# Fitting a minibinder to a Micromonospora flavin reductase

This site on a Micromonospora flavin reductase sets leucines and aromatic rings among charged and polar side chains, beside a proline-containing N-terminal stretch. A binder must cover the greasy patches without leaving polar groups buried and unpaired. The structures and binding changes described here are a computational model's predictions, not experimental observations.

Target sequence: MTDIPTIHAPCRPDWSCAACKQEWPCVVRKQQLKYLYQGNPVELGNQLRALMEQAGADLPALTEEQLADRFIGWSERPIATPDHS

Starting 93-residue minibinder: QKKKKKKKKIKKLKKKIIKIVLKLMKMVKKAKKYLSESELRQILKDLKKFIKIIKKSEDDVEAQNLLMDAKLIKKYIARMLKQQILKKKKKKQ

Structure prediction before any mutation:
């Protein structure tokens, strides 16, 4: 795990994570975003919806429900901390 | 033409943010943060400026992710600065 929030950015058009190759947002990026927006879930949701809209254009095979679950659904649930915490 | 200027500006900001990240990674590898208070304040000032510029280009996925990275680094730097100030007040060498 990198200590510094770098390069967990989406690769387009497949939206894989540049750093860990998981689906973006990856576990690390989810944790980073929860930390960054702690106490401000509305702003987090707005940011994620903006990214989801762009991902929808790149990933036409995903339904609106699949996109919402992938990009937004996790933001209202606790994210498991990494096992080292 | 406008889009080309914006992309050029974003690429320059990305390079500057990457340099800050590399500096921070070197600090972590040394197991001790010994950037001075003034250096931390300057980095924080630069990050605030970068964030303002990136926000103007926020509709691009690359810019949105650069903004996330810049905000995360800013939060990390602000915590380091607070810790240094606290150490100076309490230990007083």
């Amino acid at each position: 795990m990198t200590d510094i929030p770098t390069i967990h950015a989406p690769c387009r058009p497949d939206w894989s994570c540049a750093a860990c190759k998981q689906e973006w947002p990856c576990v690390v990026r989810k944790q980073q975003l929860k930390y960054l927006y702690q106490g401000n879930p509305v702003e987090l949701g707005n940011q994620l919806r903006a990214l989801m809209e762009q991902a929808g254009a790149d990933l036409p095979a995903l339904t609106e429900e699949q996109l919402a679950d992938r990009f937004i659904g996790w933001s209202e649930r606790p994210i498991a901390t990494p096992d080292h915490s | 033409q406008k889009k080309k200027k914006k992309k050029k500006k974003i690429k320059k900001l990305k390079k500057k943010i990457i340099k800050i990240v590399l500096k921070l990674m070197k600090m972590v590898k040394k197991a001790k943060k010994y950037l001075s208070e003034s250096e931390l304040r300057q980095i924080l000032k630069d990050l605030k400026k970068f964030i303002k510029i990136i926000k103007k280009s926020e509709d691009d996925v690359e810019a949105q992710n650069l903004l996330m990275d810049a905000k995360l680094i800013k939060k990390y730097i602000a915590r380091m600065l607070k810790q240094q100030i606290l150490k100076k007040k309490k230990k007083k060498q």

Mutations always refer to the binder. Each candidate is made from and compared with the current lead, initially the starting design, and its mutations are dropped unless it takes over.

## Helices 1 and 3 along the N-terminal stretch

Is predicted binding enhanced by V28I? Binder V28, in helix 1, has no consistent contact with the target.

Result: No, diminished. The model cannot place the variant reliably, and the contacts do not explain why one extra methylene matters.

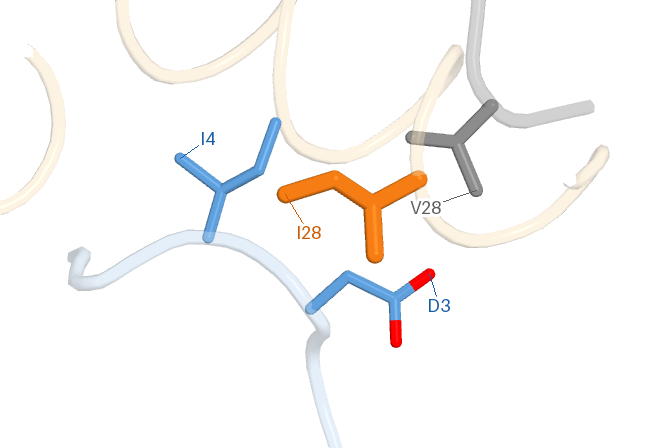
V28I overlaid on the earlier design's pose near target D3 and I4, with the old side chain gray, the new one orange and target residues blue. Throughout, dashed lines are the polar contacts of just the one model drawn; the text counts only contacts that most of the models share.

Is the binder predicted to bind better with L24D/D69A/L72F? L24, in helix 1, rests on target I4. In helix 3, D69 forms a salt bridge with target R29, and L72 lies against target P5, Q32 and L36.

Result: No, much worse, with no dependable binding pose. Putting a charge at a greasy contact, removing a salt bridge and enlarging a packed side chain could each contribute.

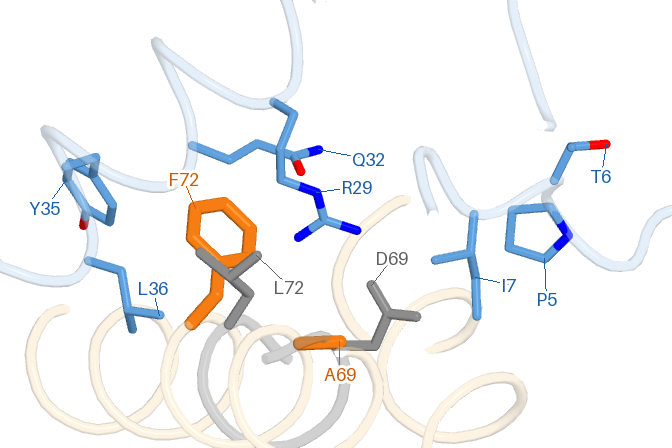
L72F and D69A near target P5, R29, Q32 and L36.

Does I73Y/K75Y/R79A improve modelled binding? In helix 3, I73 grazes target P5, K75 lies along target Y35 and L36, and R79 hydrogen-bonds to Y35.

Result: No, it drops sharply, and the binder's placement becomes uncertain. Both partners of Y35 change together, which may matter, but no single mutation can be blamed.

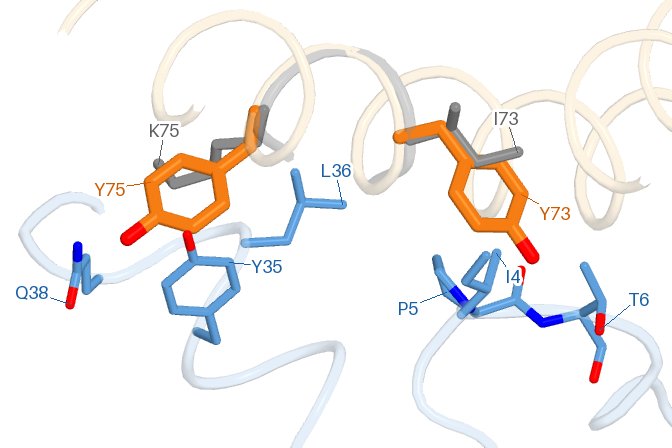
K75Y and I73Y overlaid on the earlier design's pose near target P5, Y35 and L36.

Is predicted binding diminished by L24R/Q64H/D69E? L24 touches target I4, D69 pairs with target R29, and Q64, in helix 3, hydrogen-bonds to target Q47 while contacting L51.

Result: Yes, diminished, and no trustworthy pose emerges. Glutamate keeps the charge at 69 but reaches farther, while arginine may suit I4 poorly. Their effects cannot be separated from that of the histidine.

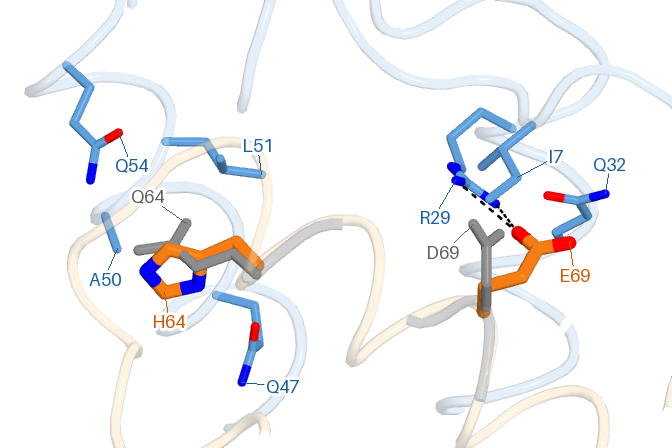
D69E and Q64H near target R29, Q47 and L51.

## Helix 3 across the target's helices

Does K75F send predicted binding up, down or leave it flat? K75 runs alongside target Y35 and L36.

Result: Down, steeply, with no reliable pose. A ring might seem a natural partner for these residues, but the position may need lysine's slender, flexible chain and water-compatible tip. This also makes K75Y a suspect in the earlier triple mutant.

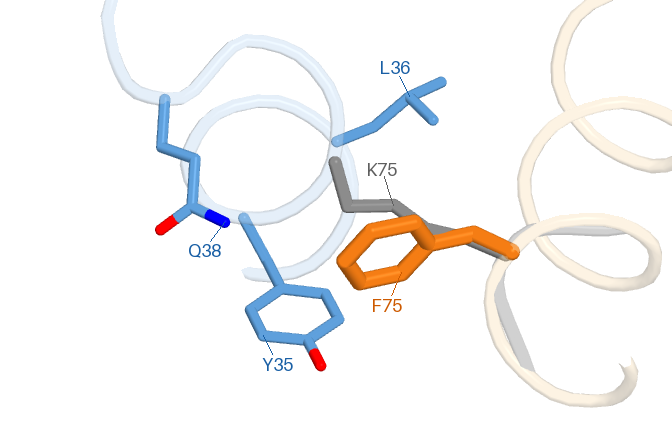
K75F beside target Y35, L36 and Q38.

Does R79L enhance computed binding? R79 makes a hydrogen bond with target Y35.

Result: No, it diminishes it. Leucine only brushes Y35 and its side chain cannot hydrogen-bond, so the loss of arginine's reach and polar tip is the likely cause.

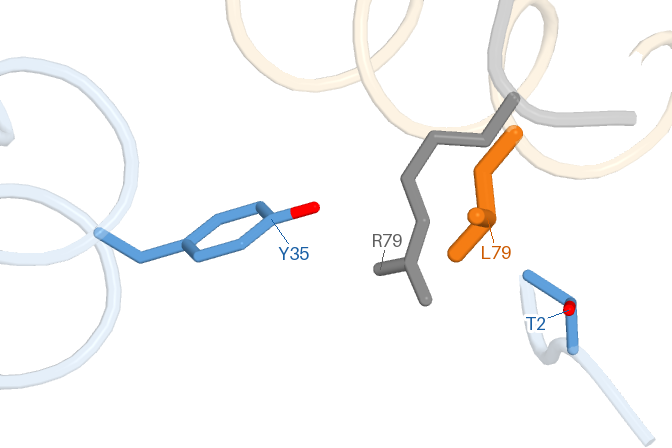
R79L near target T2 and Y35.

Is the binder expected to bind better with Q64I? Q64 hydrogen-bonds to target Q47 and leans on L51.

Result: Yes, much better, and this candidate becomes the current lead. I64 fits against both Q47 and L51, although the hydrogen bond is gone and binder M68 loses touch with Q47. Covering L51 with a hydrophobic side chain is probably worth more than a polar bond that competes with water.

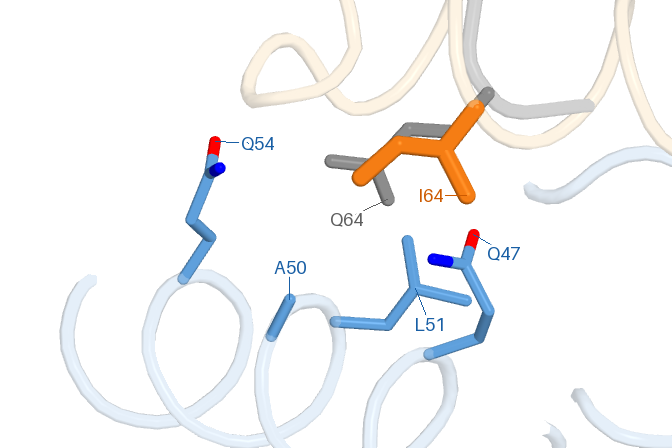
Q64I among target Q47, A50, L51 and Q54.

Does L72M raise predicted binding? L72 nestles among target P5, Q32 and L36.

Result: No, binding falls. Methionine reaches the same residues, but binder L24 loses contact with target I4. Leucine's compact, branched shape may seat the binder better than a longer, floppier chain.

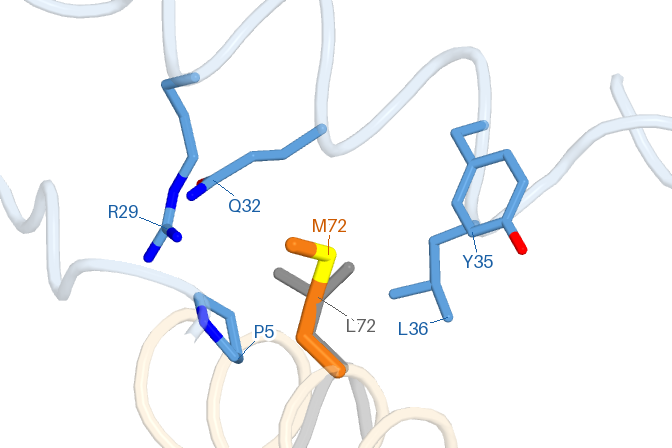
L72M among target P5, Q32 and L36.

Is modelled binding diminished by L72W? This replaces the same leucine between target P5, Q32 and L36.

Result: Yes, greatly. Tryptophan keeps Q32 and L36 but loses P5. Binder L24 and Y76 part from target I4 and D3, respectively, binder M25 picks up target T6, and binder E58 comes near the like-charged target E43. The ring appears too large, disturbing the fit along the N-terminal stretch.

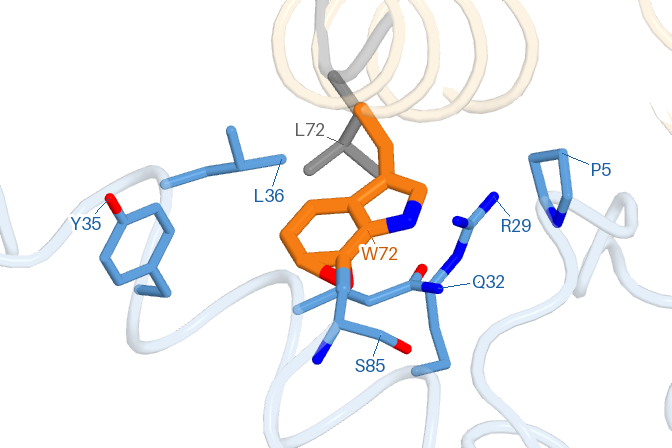
L72W near target P5, Q32, Y35 and L36.

Up, down or flat: what is predicted for K75S? K75 lies against target Y35 and L36.

Result: Down. Serine hydrogen-bonds to Y35 but gives up lysine's packing. Taken with K75F, this suggests that neither a short polar group nor a rigid ring can stand in for a long, flexible chain.

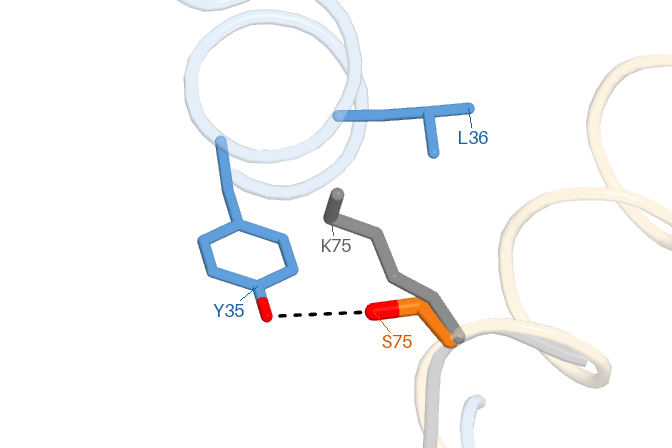
K75S beside target Y35 and L36.

## The N-terminal stretch and the start of helix 3

Is predicted binding enhanced by I73Y? In the current lead, I73 rests on target P5.

Result: No, essentially unaltered, so I73 stays. Tyrosine keeps the P5 contact, hydrogen-bonds to its backbone and reaches target I7, while binder M25 loses target I4. The gains and the loss may cancel.

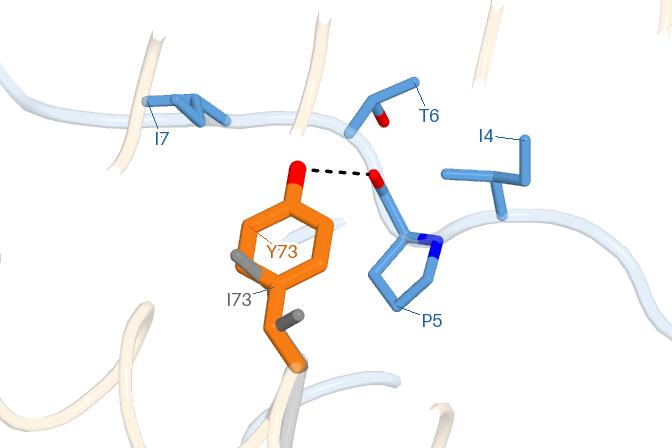
I73Y along target I4, P5, T6 and I7.

Does the binder bind better with I64P in the model? I64 covers target Q47 and L51.

Result: No, far worse, and the complex cannot be placed with confidence. Proline lacks the backbone NH that a helix uses for hydrogen bonding, so it probably distorts helix 3 as well as covering less of L51.

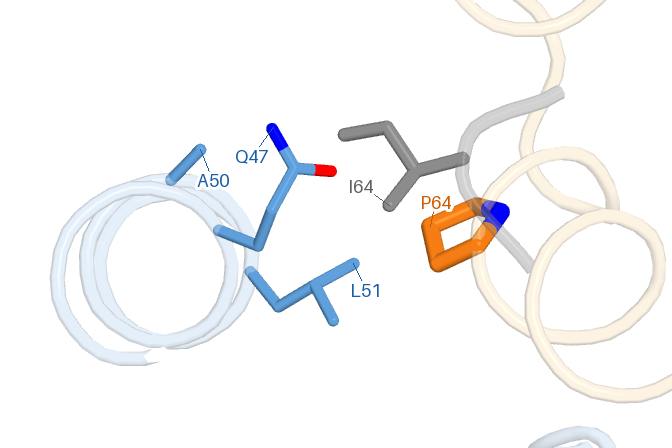
I64P overlaid on the earlier design's pose near target Q47, A50 and L51.

Does L24K/D69L/Y76M strengthen predicted binding? L24 touches target I4, and D69 contacts target I7 while pairing with R29. Y76, in helix 3, spreads over target D3, I4 and P5.

Result: No, it weakens greatly, leaving no credible pose. Lost packing and a lost salt bridge are both plausible causes. Every candidate that alters L24 also alters D69, so their separate importance is unresolved.

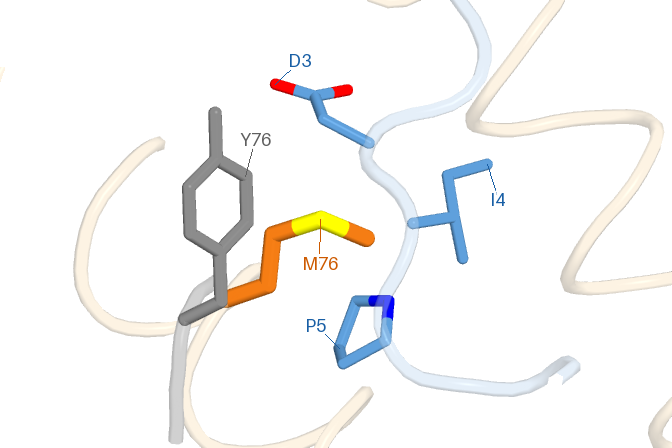
Y76M beside target D3, I4 and P5.

Is computed binding diminished by N65K? N65, in helix 3, sits against target P10 and hydrogen-bonds to R29.

Result: Yes, severely, and the binder shifts. Lysine touches P10 and L51 but loses the R29 bond, and binder V61 leaves target R12 and W15. New contacts from binder M68, I73 and Y76 do not compensate. A longer, positive side chain probably fits badly beside the arginine.

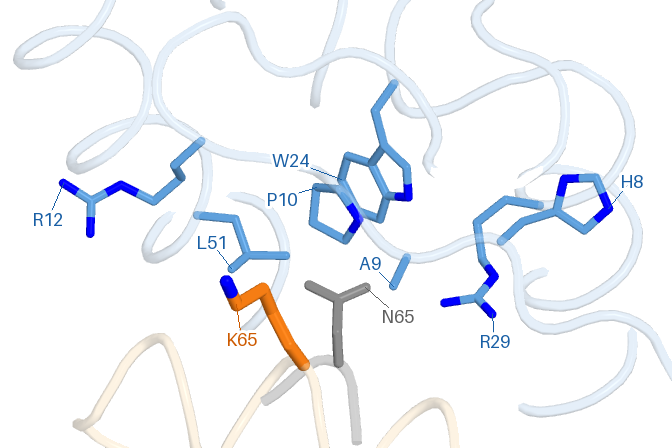
N65K near target P10, R12, R29 and L51.

Does predicted binding go up, down or stay flat with N65W/L72I/Q83N? N65 meets target P10 and R29, L72 meets target P5, Q32 and L36, and Q83, farther along helix 3, has no lasting target contact.

Result: Down, a long way, with the pose left uncertain. Tryptophan may crowd the space at 65 and isoleucine may fit poorly at 72, but neither is tested alone.

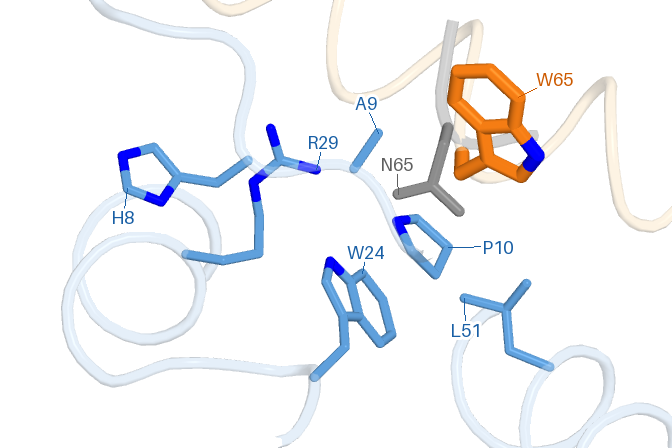
N65W near target P10, W24 and R29.

## The loops and the flanks of helix 3

Is predicted binding enhanced by K32R/F50W/D59K? Binder K32 and D59 lie in loops and F50 in helix 2, and none regularly touches the target.

Result: Yes, enhanced, and this candidate becomes the current lead, with Q64I retained. Binder R32 and W50 still make no steady contact. K59 and binder V61 gain backbone hydrogen bonds with target Q54, and binder I18 reaches target I7. The binder may be seated better, but the gain cannot be credited to one mutation.

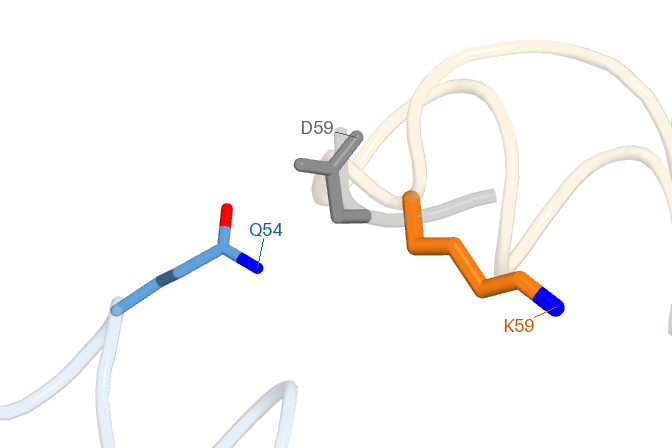
D59K beside target Q54.

Is the binder predicted to bind better with L67K? L67, in helix 3, has no stable contact with the target.

Result: No, much worse. Lysine makes none either, yet binder I18 and V21 lose target I7, and K59 loses its bond to target Q54. L67 may support the binder's own helix packing, which a charge would unsettle.

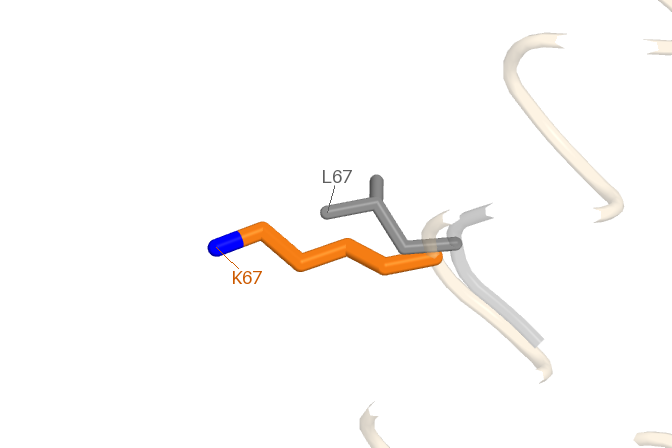
L67K, with no target residue close enough to be drawn.

Does K71M improve modelled binding? K71, in helix 3, lies against target L36 and forms a salt bridge with E43.

Result: No, binding stays about the same, and K71 is kept. Methionine retains L36 and adds target Y37, which apparently offsets the lost salt bridge.

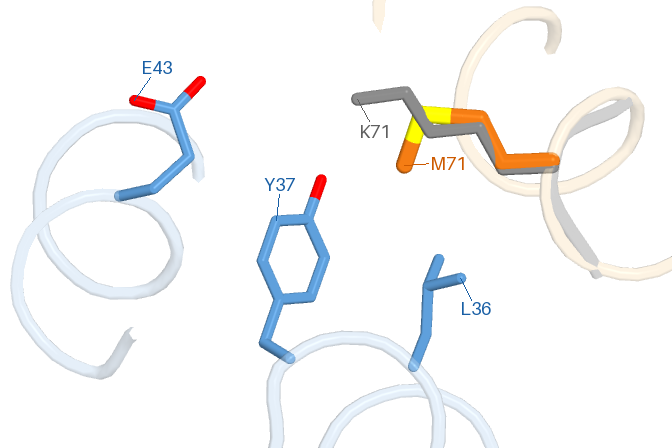
K71M near target L36, Y37 and E43.

## What this target wants

The best design carries K32R/F50W/D59K/Q64I. It is predicted to bind far better than the starting design, and its interface is modelled with confidence.

Final sequence: QKKKKKKKKIKKLKKKIIKIVLKLMKMVKKARKYLSESELRQILKDLKKWIKIIKKSEKDVEAINLLMDAKLIKKYIARMLKQQILKKKKKKQ

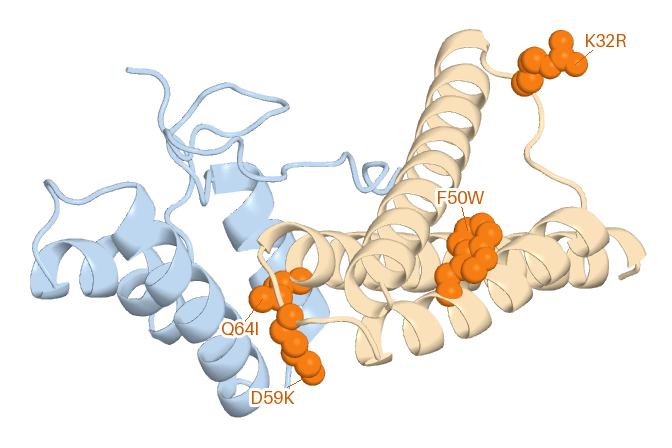
The final complex, with the target pale blue, the binder pale orange and side chains that differ from the start shown as orange spheres.

The predictions favor an interface carried by binder helix 3. It needs a branched hydrophobic residue at 64 over target L51, and leucine at 72 among target P5, Q32 and L36. Target R29 appears best met by a small, neutral hydrogen-bonding residue at 65, alongside the aspartate at 69, though D69 is never changed alone. Target Y35 favors the long, polar-tipped K75 and R79. There is more freedom at 71, which accepts lysine or methionine, and at 73, which accepts isoleucine or tyrosine.

Around this center, the binder's nonpolar helix 1 residues and Y76 line the target's N-terminal stretch, while binder residues 59 and 61 make backbone hydrogen bonds with target Q54. The predictions argue against bulky rings at 72 or 75, lysine at 65, proline at 64 and a positive charge at 67, a position that matters without steadily touching the target.